User: The target is a glutathione transferase from Myxococcia: MAPDLTLYADSAWMSPWVFHALVALEEKQLAYKLETIPLPIAEPLRSQLADKAILGKVPLLIHDGVWITESLAISEYLAERFPTPGNPRLFPADLVERARARQVMSWLRTSLMALRNDRPTSGVFGHPTVRPLSDKAKADADELVRVASRLVAPGKTQMFAEWSIADADLALCLMRMVAGQDHMPEHLVQYALAQWDRRSIKRFLAHVPTTP

The starting nanobody is: QVQLQESGGGLVQPGSSLRLSCAASGFTFDEYYMHWVRQAPGKGPEWVSIISTDGSKTNYATSVKGRFSISRDNPSKTLYLQMNSLRPEDSAVYYCARGPPLHWLVLYMVEFGYRGQGTQVTVSS

Computed backbone of the complex, before any changes:
Amino acid sequence: MAPDLTLYADSAWMSPWVFHALVALEEKQLAYKLETIPLPIAEPLRSQLADKAILGKVPLLIHDGVWITESLAISEYLAERFPTPGNPRLFPADLVERARARQVMSWLRTSLMALRNDRPTSGVFGHPTVRPLSDKAKADADELVRVASRLVAPGKTQMFAEWSIADADLALCLMRMVAGQDHMPEHLVQYALAQWDRRSIKRFLAHVPTTP
Amino acid sequence: QVQLQESGGGLVQPGSSLRLSCAASGFTFDEYYMHWVRQAPGKGPEWVSIISTDGSKTNYATSVKGRFSISRDNPSKTLYLQMNSLRPEDSAVYYCARGPPLHWLVLYMVEFGYRGQGTQVTVSS
Repeated sequence: MAPDLTLYADSAWMSPWVFHALVALEEKQLAYKLETIPLPIAEPLRSQLADKAILGKVPLLIHDGVWITESLAISEYLAERFPTPGNPRLFPADLVERARARQVMSWLRTSLMALRNDRPTSGVFGHPTVRPLSDKAKADADELVRVASRLVAPGKTQMFAEWSIADADLALCLMRMVAGQDHMPEHLVQYALAQWDRRSIKRFLAHVPTTP
Repeated sequence: QVQLQESGGGLVQPGSSLRLSCAASGFTFDEYYMHWVRQAPGKGPEWVSIISTDGSKTNYATSVKGRFSISRDNPSKTLYLQMNSLRPEDSAVYYCARGPPLHWLVLYMVEFGYRGQGTQVTVSS
């Protein structure tokens, strides 16, 4: 019997955190119902969601009456509730690699704000703006390149021994720079492009509205 | 290894029609959105059209909308572009490309050589 899972996504399909949650469901090979909500979430719906999920936000996962927001909480829940070998692995099996994956994903959520403002995901999933980075965003971009270069060796398509959901998050952040025509090492472009051939990520991209 | 082979270009007069073909191999054709991109001499690539994996959704650049029609035949792994009412500004090398429904990424990939040899379309009196 398929799990009773529902994912609520933003109707514009521009959220990097909806991206993370949907990729997690697809990589776990889980069946789910998909619903969309326009942002910002209007009242009374926002309050109704918060009554059940604590937070009135997307991504929102509902599983058998359990309501979870925050993309990392969702992916951690899915990894523990639907473990290997029954479902494919999301996080590295090795303790240190798993700690590093969590470090990177937390850092991407809490840092690089100037870069993320100058290079929003609406540019990645829509029409990119090719304007010069502000000085603060340039510093963030340099730090992203430095960190990614330490994690992804030339010629590699993953940070660790095996693919993990951290690769999806890092690749999306790098795609902000690719879309903005910002300079960065070629091997990081190739790493990011390699992620976007994955079935899970192609499934997300199929929801993005066809431009114009 | 992905291989794309465009054909059907030529020298025609304004107002003429041409039908371009793209034979694809080396990948699961029906799992990818397909695009047409064109490049005039001395210019960067210009996105022309997109078609979804099953052919049910299409879109076009404003400059060609109403004149061009994209289609695909998944069993034969072939992409097509029907070009009607051709104008001199349509003169370019035309490339087919595989990629997600993100124009900017497809243009990036074509510019960096992820493409076939292309087929020349020349519209002149």

Where do they meet?

Reply: The nanobody's CDR3 lies across a largely hydrophobic target surface that includes V124, F125, V178, W196 and L205. CDR1 sits near the target's charged D197 and K202, while CDR2 meets its tail at T210 and P212. Numbering is sequential along each chain, with no antibody scheme. Every structure here, and every gain, loss or lack of effect, is computed rather than measured.

User: What do N59S, L102V and W104T do as a first step?

Reply: Predicted affinity falls sharply. In the parent sequence, N59 touches target P212, and L102 rests against target F125 and W196. W104 hydrogen-bonds to the target's V124 backbone and fits among V124, P128, V178 and A179. Smaller side chains probably cannot fill this space, but the variant has no reliable pose to check.

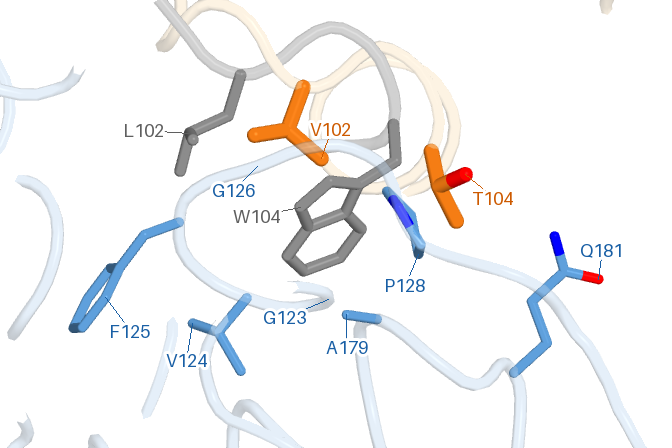
W104T and L102V near target V124, F125 and P128, with old side chains gray, new ones orange and target residues blue. Dashes in these pictures mark polar contacts in a single prediction; the discussion ignores those that don't recur across predictions.

User: And Y33A, R98N and Y108H?

Reply: That variant is far less likely to bind, by the model. It gives up the charge pairing R98 with target D197 and puts a more polar ring where Y108 meets target V178 and V189. Y33 only grazes target A206, so the other losses may matter more, though the new pose is uncertain.

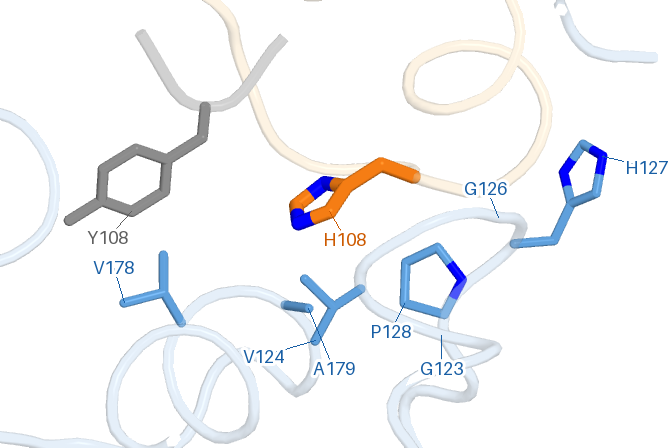
Y108H, with the variant laid onto the parent's pose, near target P128, V178 and A179.

User: What about Y32H alone?

Reply: The modelled interaction gets weaker. Tyrosine lies against target K202, whereas histidine only brushes K202 and D197. The larger ring seems to cover the lysine better, and a new hydrogen bond from the binder's E31 backbone to K202 does not compensate.

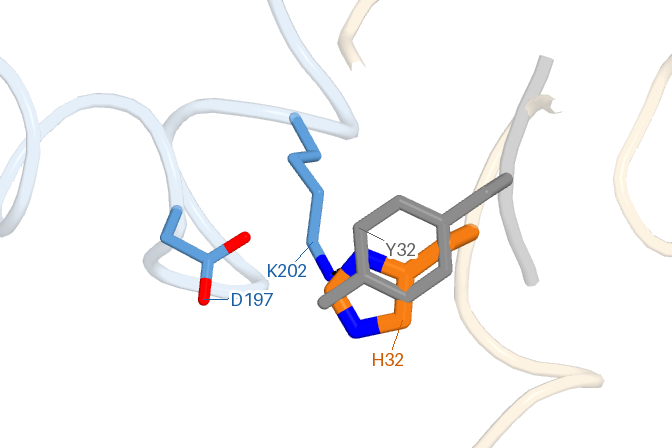
Y32H beside target D197 and K202.

User: How do Y33N, I50L and Y114N fare?

Reply: Together they are predicted to be harmful. L50 keeps isoleucine's contact with target T210, but neither asparagine holds on to the target. Losing Y114's hydrogen bond to target Q190 is a plausible cause, although this step does not isolate it.

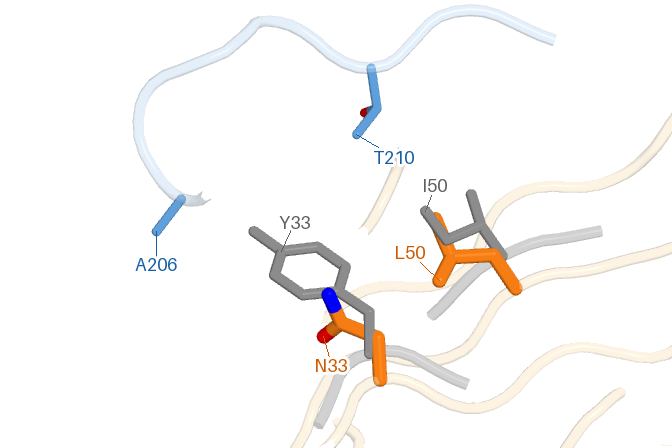
I50L and Y33N near target A206 and T210.

User: What happens with L102G and M109L?

Reply: Predicted affinity rises, and this becomes the parent sequence. L109 settles against target L193, where methionine had no lasting contact, and binder Y114 gains a hydrogen bond to target E186. Glycine abandons target F125 and W196, and binder L105 also leaves W196. The new leucine pairing may outweigh those losses, but neither substitution can take the credit alone.

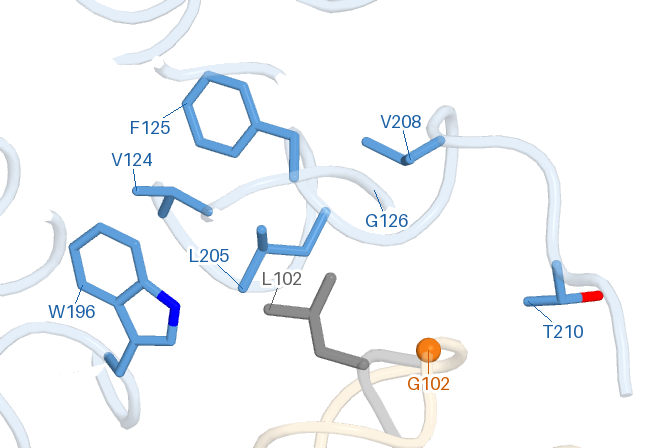
L102G amid target F125, W196 and L205.

User: From there, W104Y and Y114H?

Reply: The modelled interaction gets much weaker, and no dependable pose emerges. Tyrosine is aromatic but probably cannot reproduce tryptophan's broad packing and its bond to the target's V124 backbone. Histidine also puts Y114's contacts with target E186 and L193 at risk.

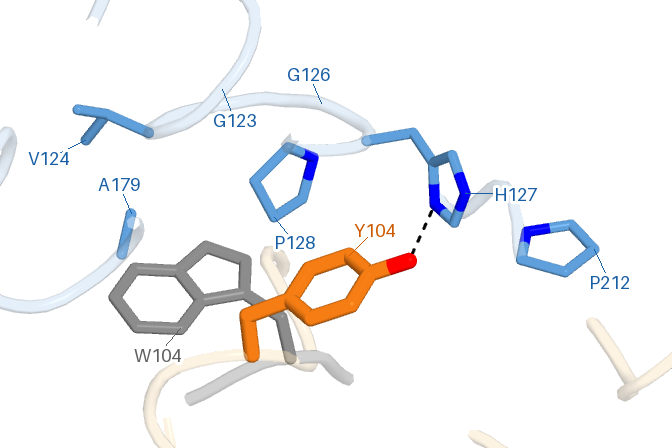
W104Y near target V124, P128 and A179.

User: Suppose Y32H comes with N59R.

Reply: The pair is less likely to bind, by the model. R59 trades contact with target P212 for a hydrogen bond to T210, and binder W47 loses P212 too. H32 forfeits tyrosine's packing and hydrogen bond with target K202, consistent with its cost alone.

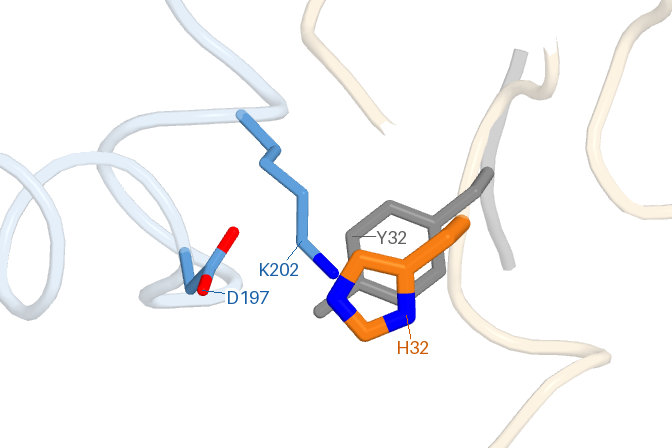
Y32H next to target D197 and K202.

User: What does Y114D do?

Reply: It is predicted to be very harmful. Tyrosine bonds to target E186 and leans on L193, while aspartate makes no stable contact. The pose shifts, and binder P101 leaves target T210. A short, negative side chain plausibly suits neither a leucine nor a glutamate neighbour.

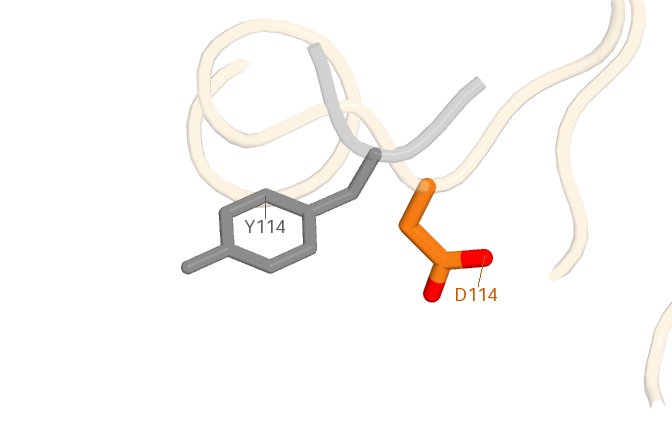
Y114D, with the parent binder laid onto the new pose and no target residue close enough to draw.

User: And G102S?

Reply: Predicted affinity stays about level, so the parent sequence keeps glycine. Serine adds a hydrogen bond to the target's F125 backbone, but binder W104 and L105 lose touch with target M175. These effects may cancel.

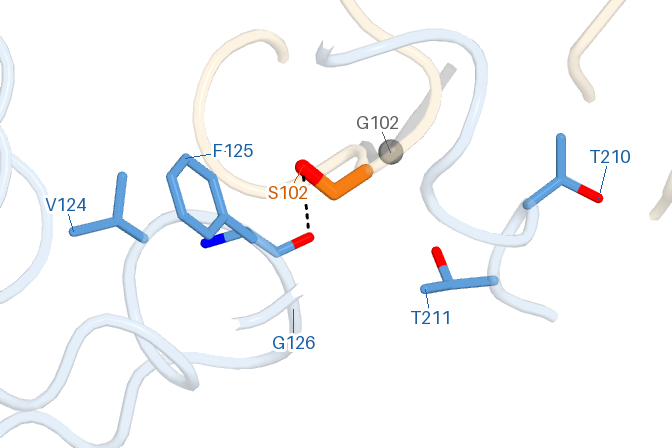
G102S beside target V124, F125 and G126.

User: How about P100Y, W104K and Y108L?

Reply: Binding is much less likely, by the model, which cannot place this variant with confidence. All three original residues meet nonpolar target surface, with P100 on target L205. Putting a charge in W104's hydrophobic seat is probably costly, and removing proline may loosen the loop.

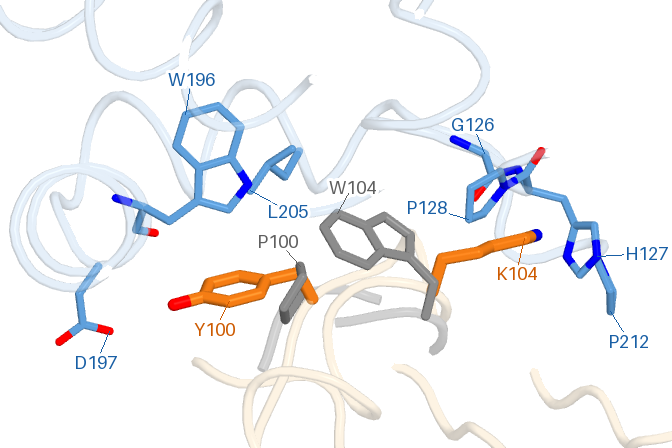
W104K and P100Y near target P128, W196 and L205.

User: What comes of F112R?

Reply: The modelled interaction gets stronger, and the substitution joins the parent sequence. Phenylalanine only skims target Q181, whereas arginine forms a salt bridge with target E186, which binder Y114 releases. A positive charge appears to suit this polar edge. Elsewhere, binder Y32 gains a hydrogen bond to target D197, and Y33 gains one to the target's A206 backbone.

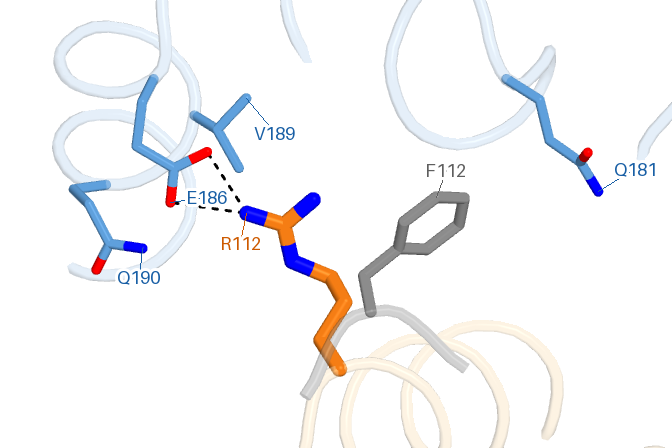
F112R with target Q181, E186, V189 and Q190.

User: And Y32K?

Reply: Predicted affinity falls. Tyrosine hydrogen-bonds to both D197 and K202 on the target. Lysine makes a salt bridge with D197 but sits close to the positive K202, so repulsion may offset the attraction. Binder Y33 also loses its hold on target A206 and T210.

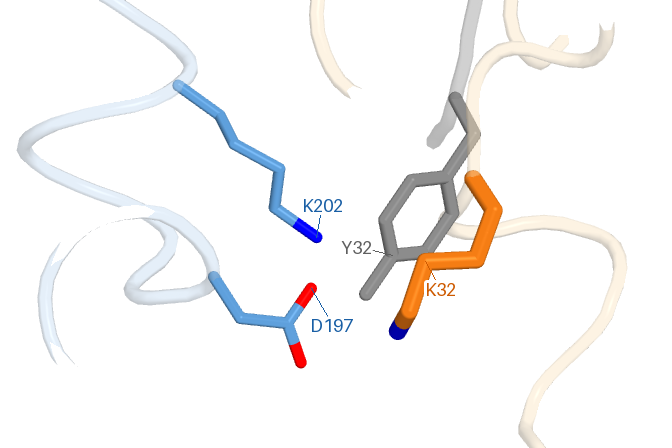
Y32K near target D197 and K202.

User: What about Y32V with Y108T?

Reply: This step is predicted to be severely harmful. V32 loses both hydrogen bonds and hardly reaches target K202, while T108 leaves target V189 and only grazes V178. Binder W104 also loses its bond to the target's V124 backbone. Despite some new contacts elsewhere, both replacements look too short.

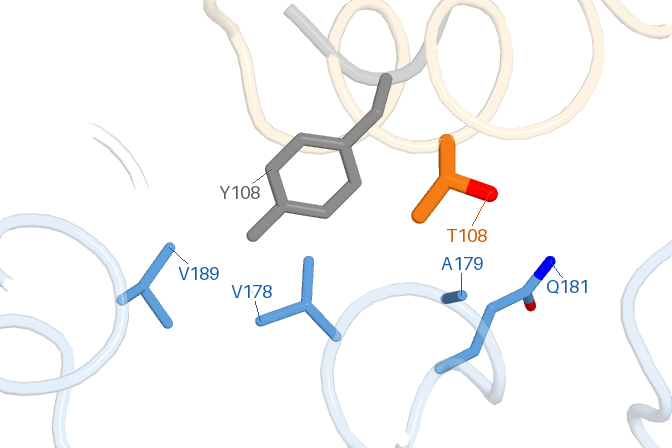
Y108T among target V178, A179, Q181 and V189.

User: How do T58I, G102L and H103R compare?

Reply: They are predicted to be helpful, and all three carry forward. Unlike glycine, L102 nestles against target F125 and W196. R103 keeps histidine's contact with target P212 and adds a hydrogen bond to the T210 backbone, although binder Y33 and L105 shed some contacts. Position 58 has no steady contact before or after, so the interface suggests no role for it. The CDR3 pair is the likelier source of the gain, but their shares are unresolved.

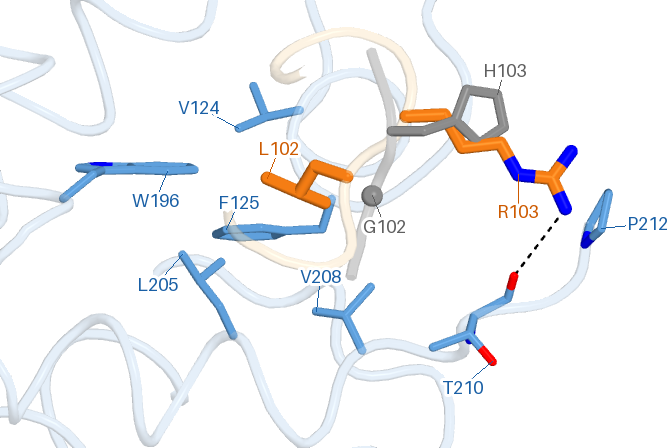
H103R and G102L with target F125, W196, T210 and P212.

User: What follows from P101V, W104Q and Y108L?

Reply: Predicted affinity falls steeply, leaving no trustworthy pose. In the parent sequence, P101 rests on target L205, and both aromatic rings touch target V178. Removing those rings along with a proline may cost both hydrophobic coverage and loop shape.

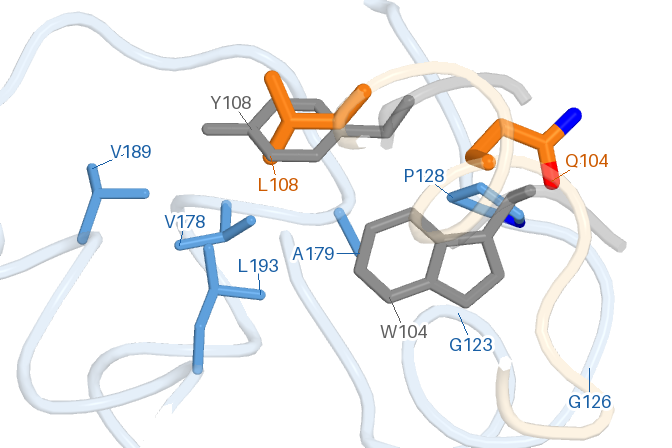
W104Q and Y108L near target P128, V178 and V189.

User: And Y108F?

Reply: It is predicted to be harmless but brings no clear gain, so tyrosine stays. Phenylalanine covers the same target valines, V178 and V189, suggesting that the ring matters and the hydroxyl is dispensable.

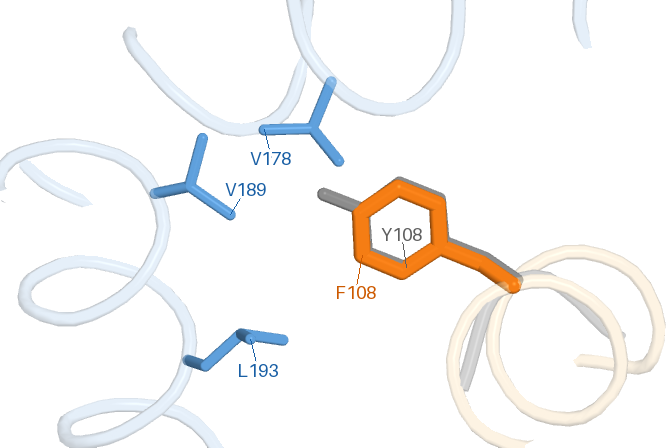
Y108F beside target V178, V189 and L193.

User: Which design ranks highest overall?

Reply: The one differing from the start by T58I, H103R, M109L and F112R, which has a confident modelled interface and is far more likely to bind, by the model: QVQLQESGGGLVQPGSSLRLSCAASGFTFDEYYMHWVRQAPGKGPEWVSIISTDGSKINYATSVKGRFSISRDNPSKTLYLQMNSLRPEDSAVYYCARGPPLRWLVLYLVERGYRGQGTQVTVSS

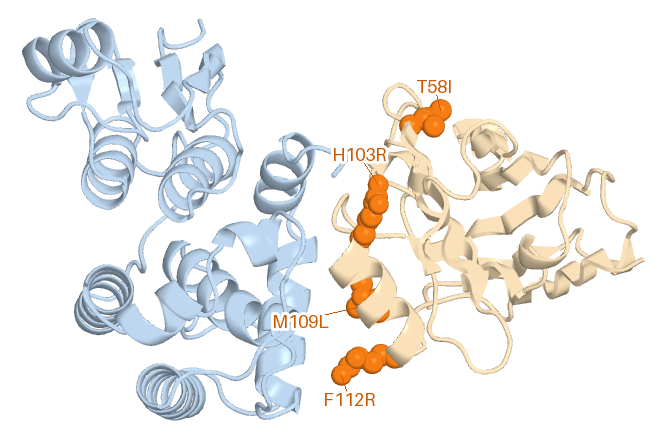
The whole final complex, with the target pale blue, the binder pale orange and side chains that differ from the start as orange spheres.

User: So what does this target want from a binder?

Reply: The predictions favor a hydrophobic CDR3 core: W104 against target V124 and P128, an aromatic ring at 108 over target V178 and V189, and prolines at 100 and 101 on target L205. Leucine fits at 102, against target F125 and W196, and at 109, against target L193. Most of this evidence comes from combined substitutions.

Around that core, they favor tyrosine at 32 beside target D197 and K202, tyrosine at 114 near target Q190, and arginine at 98 and 103 for target D197 and the T210 backbone. Arginine is also favored at 112, although its salt bridge to target E186 does not persist in the final model.

They argue against replacing W104, putting small side chains at 108, placing aspartate at 114, or using histidine or lysine at 32.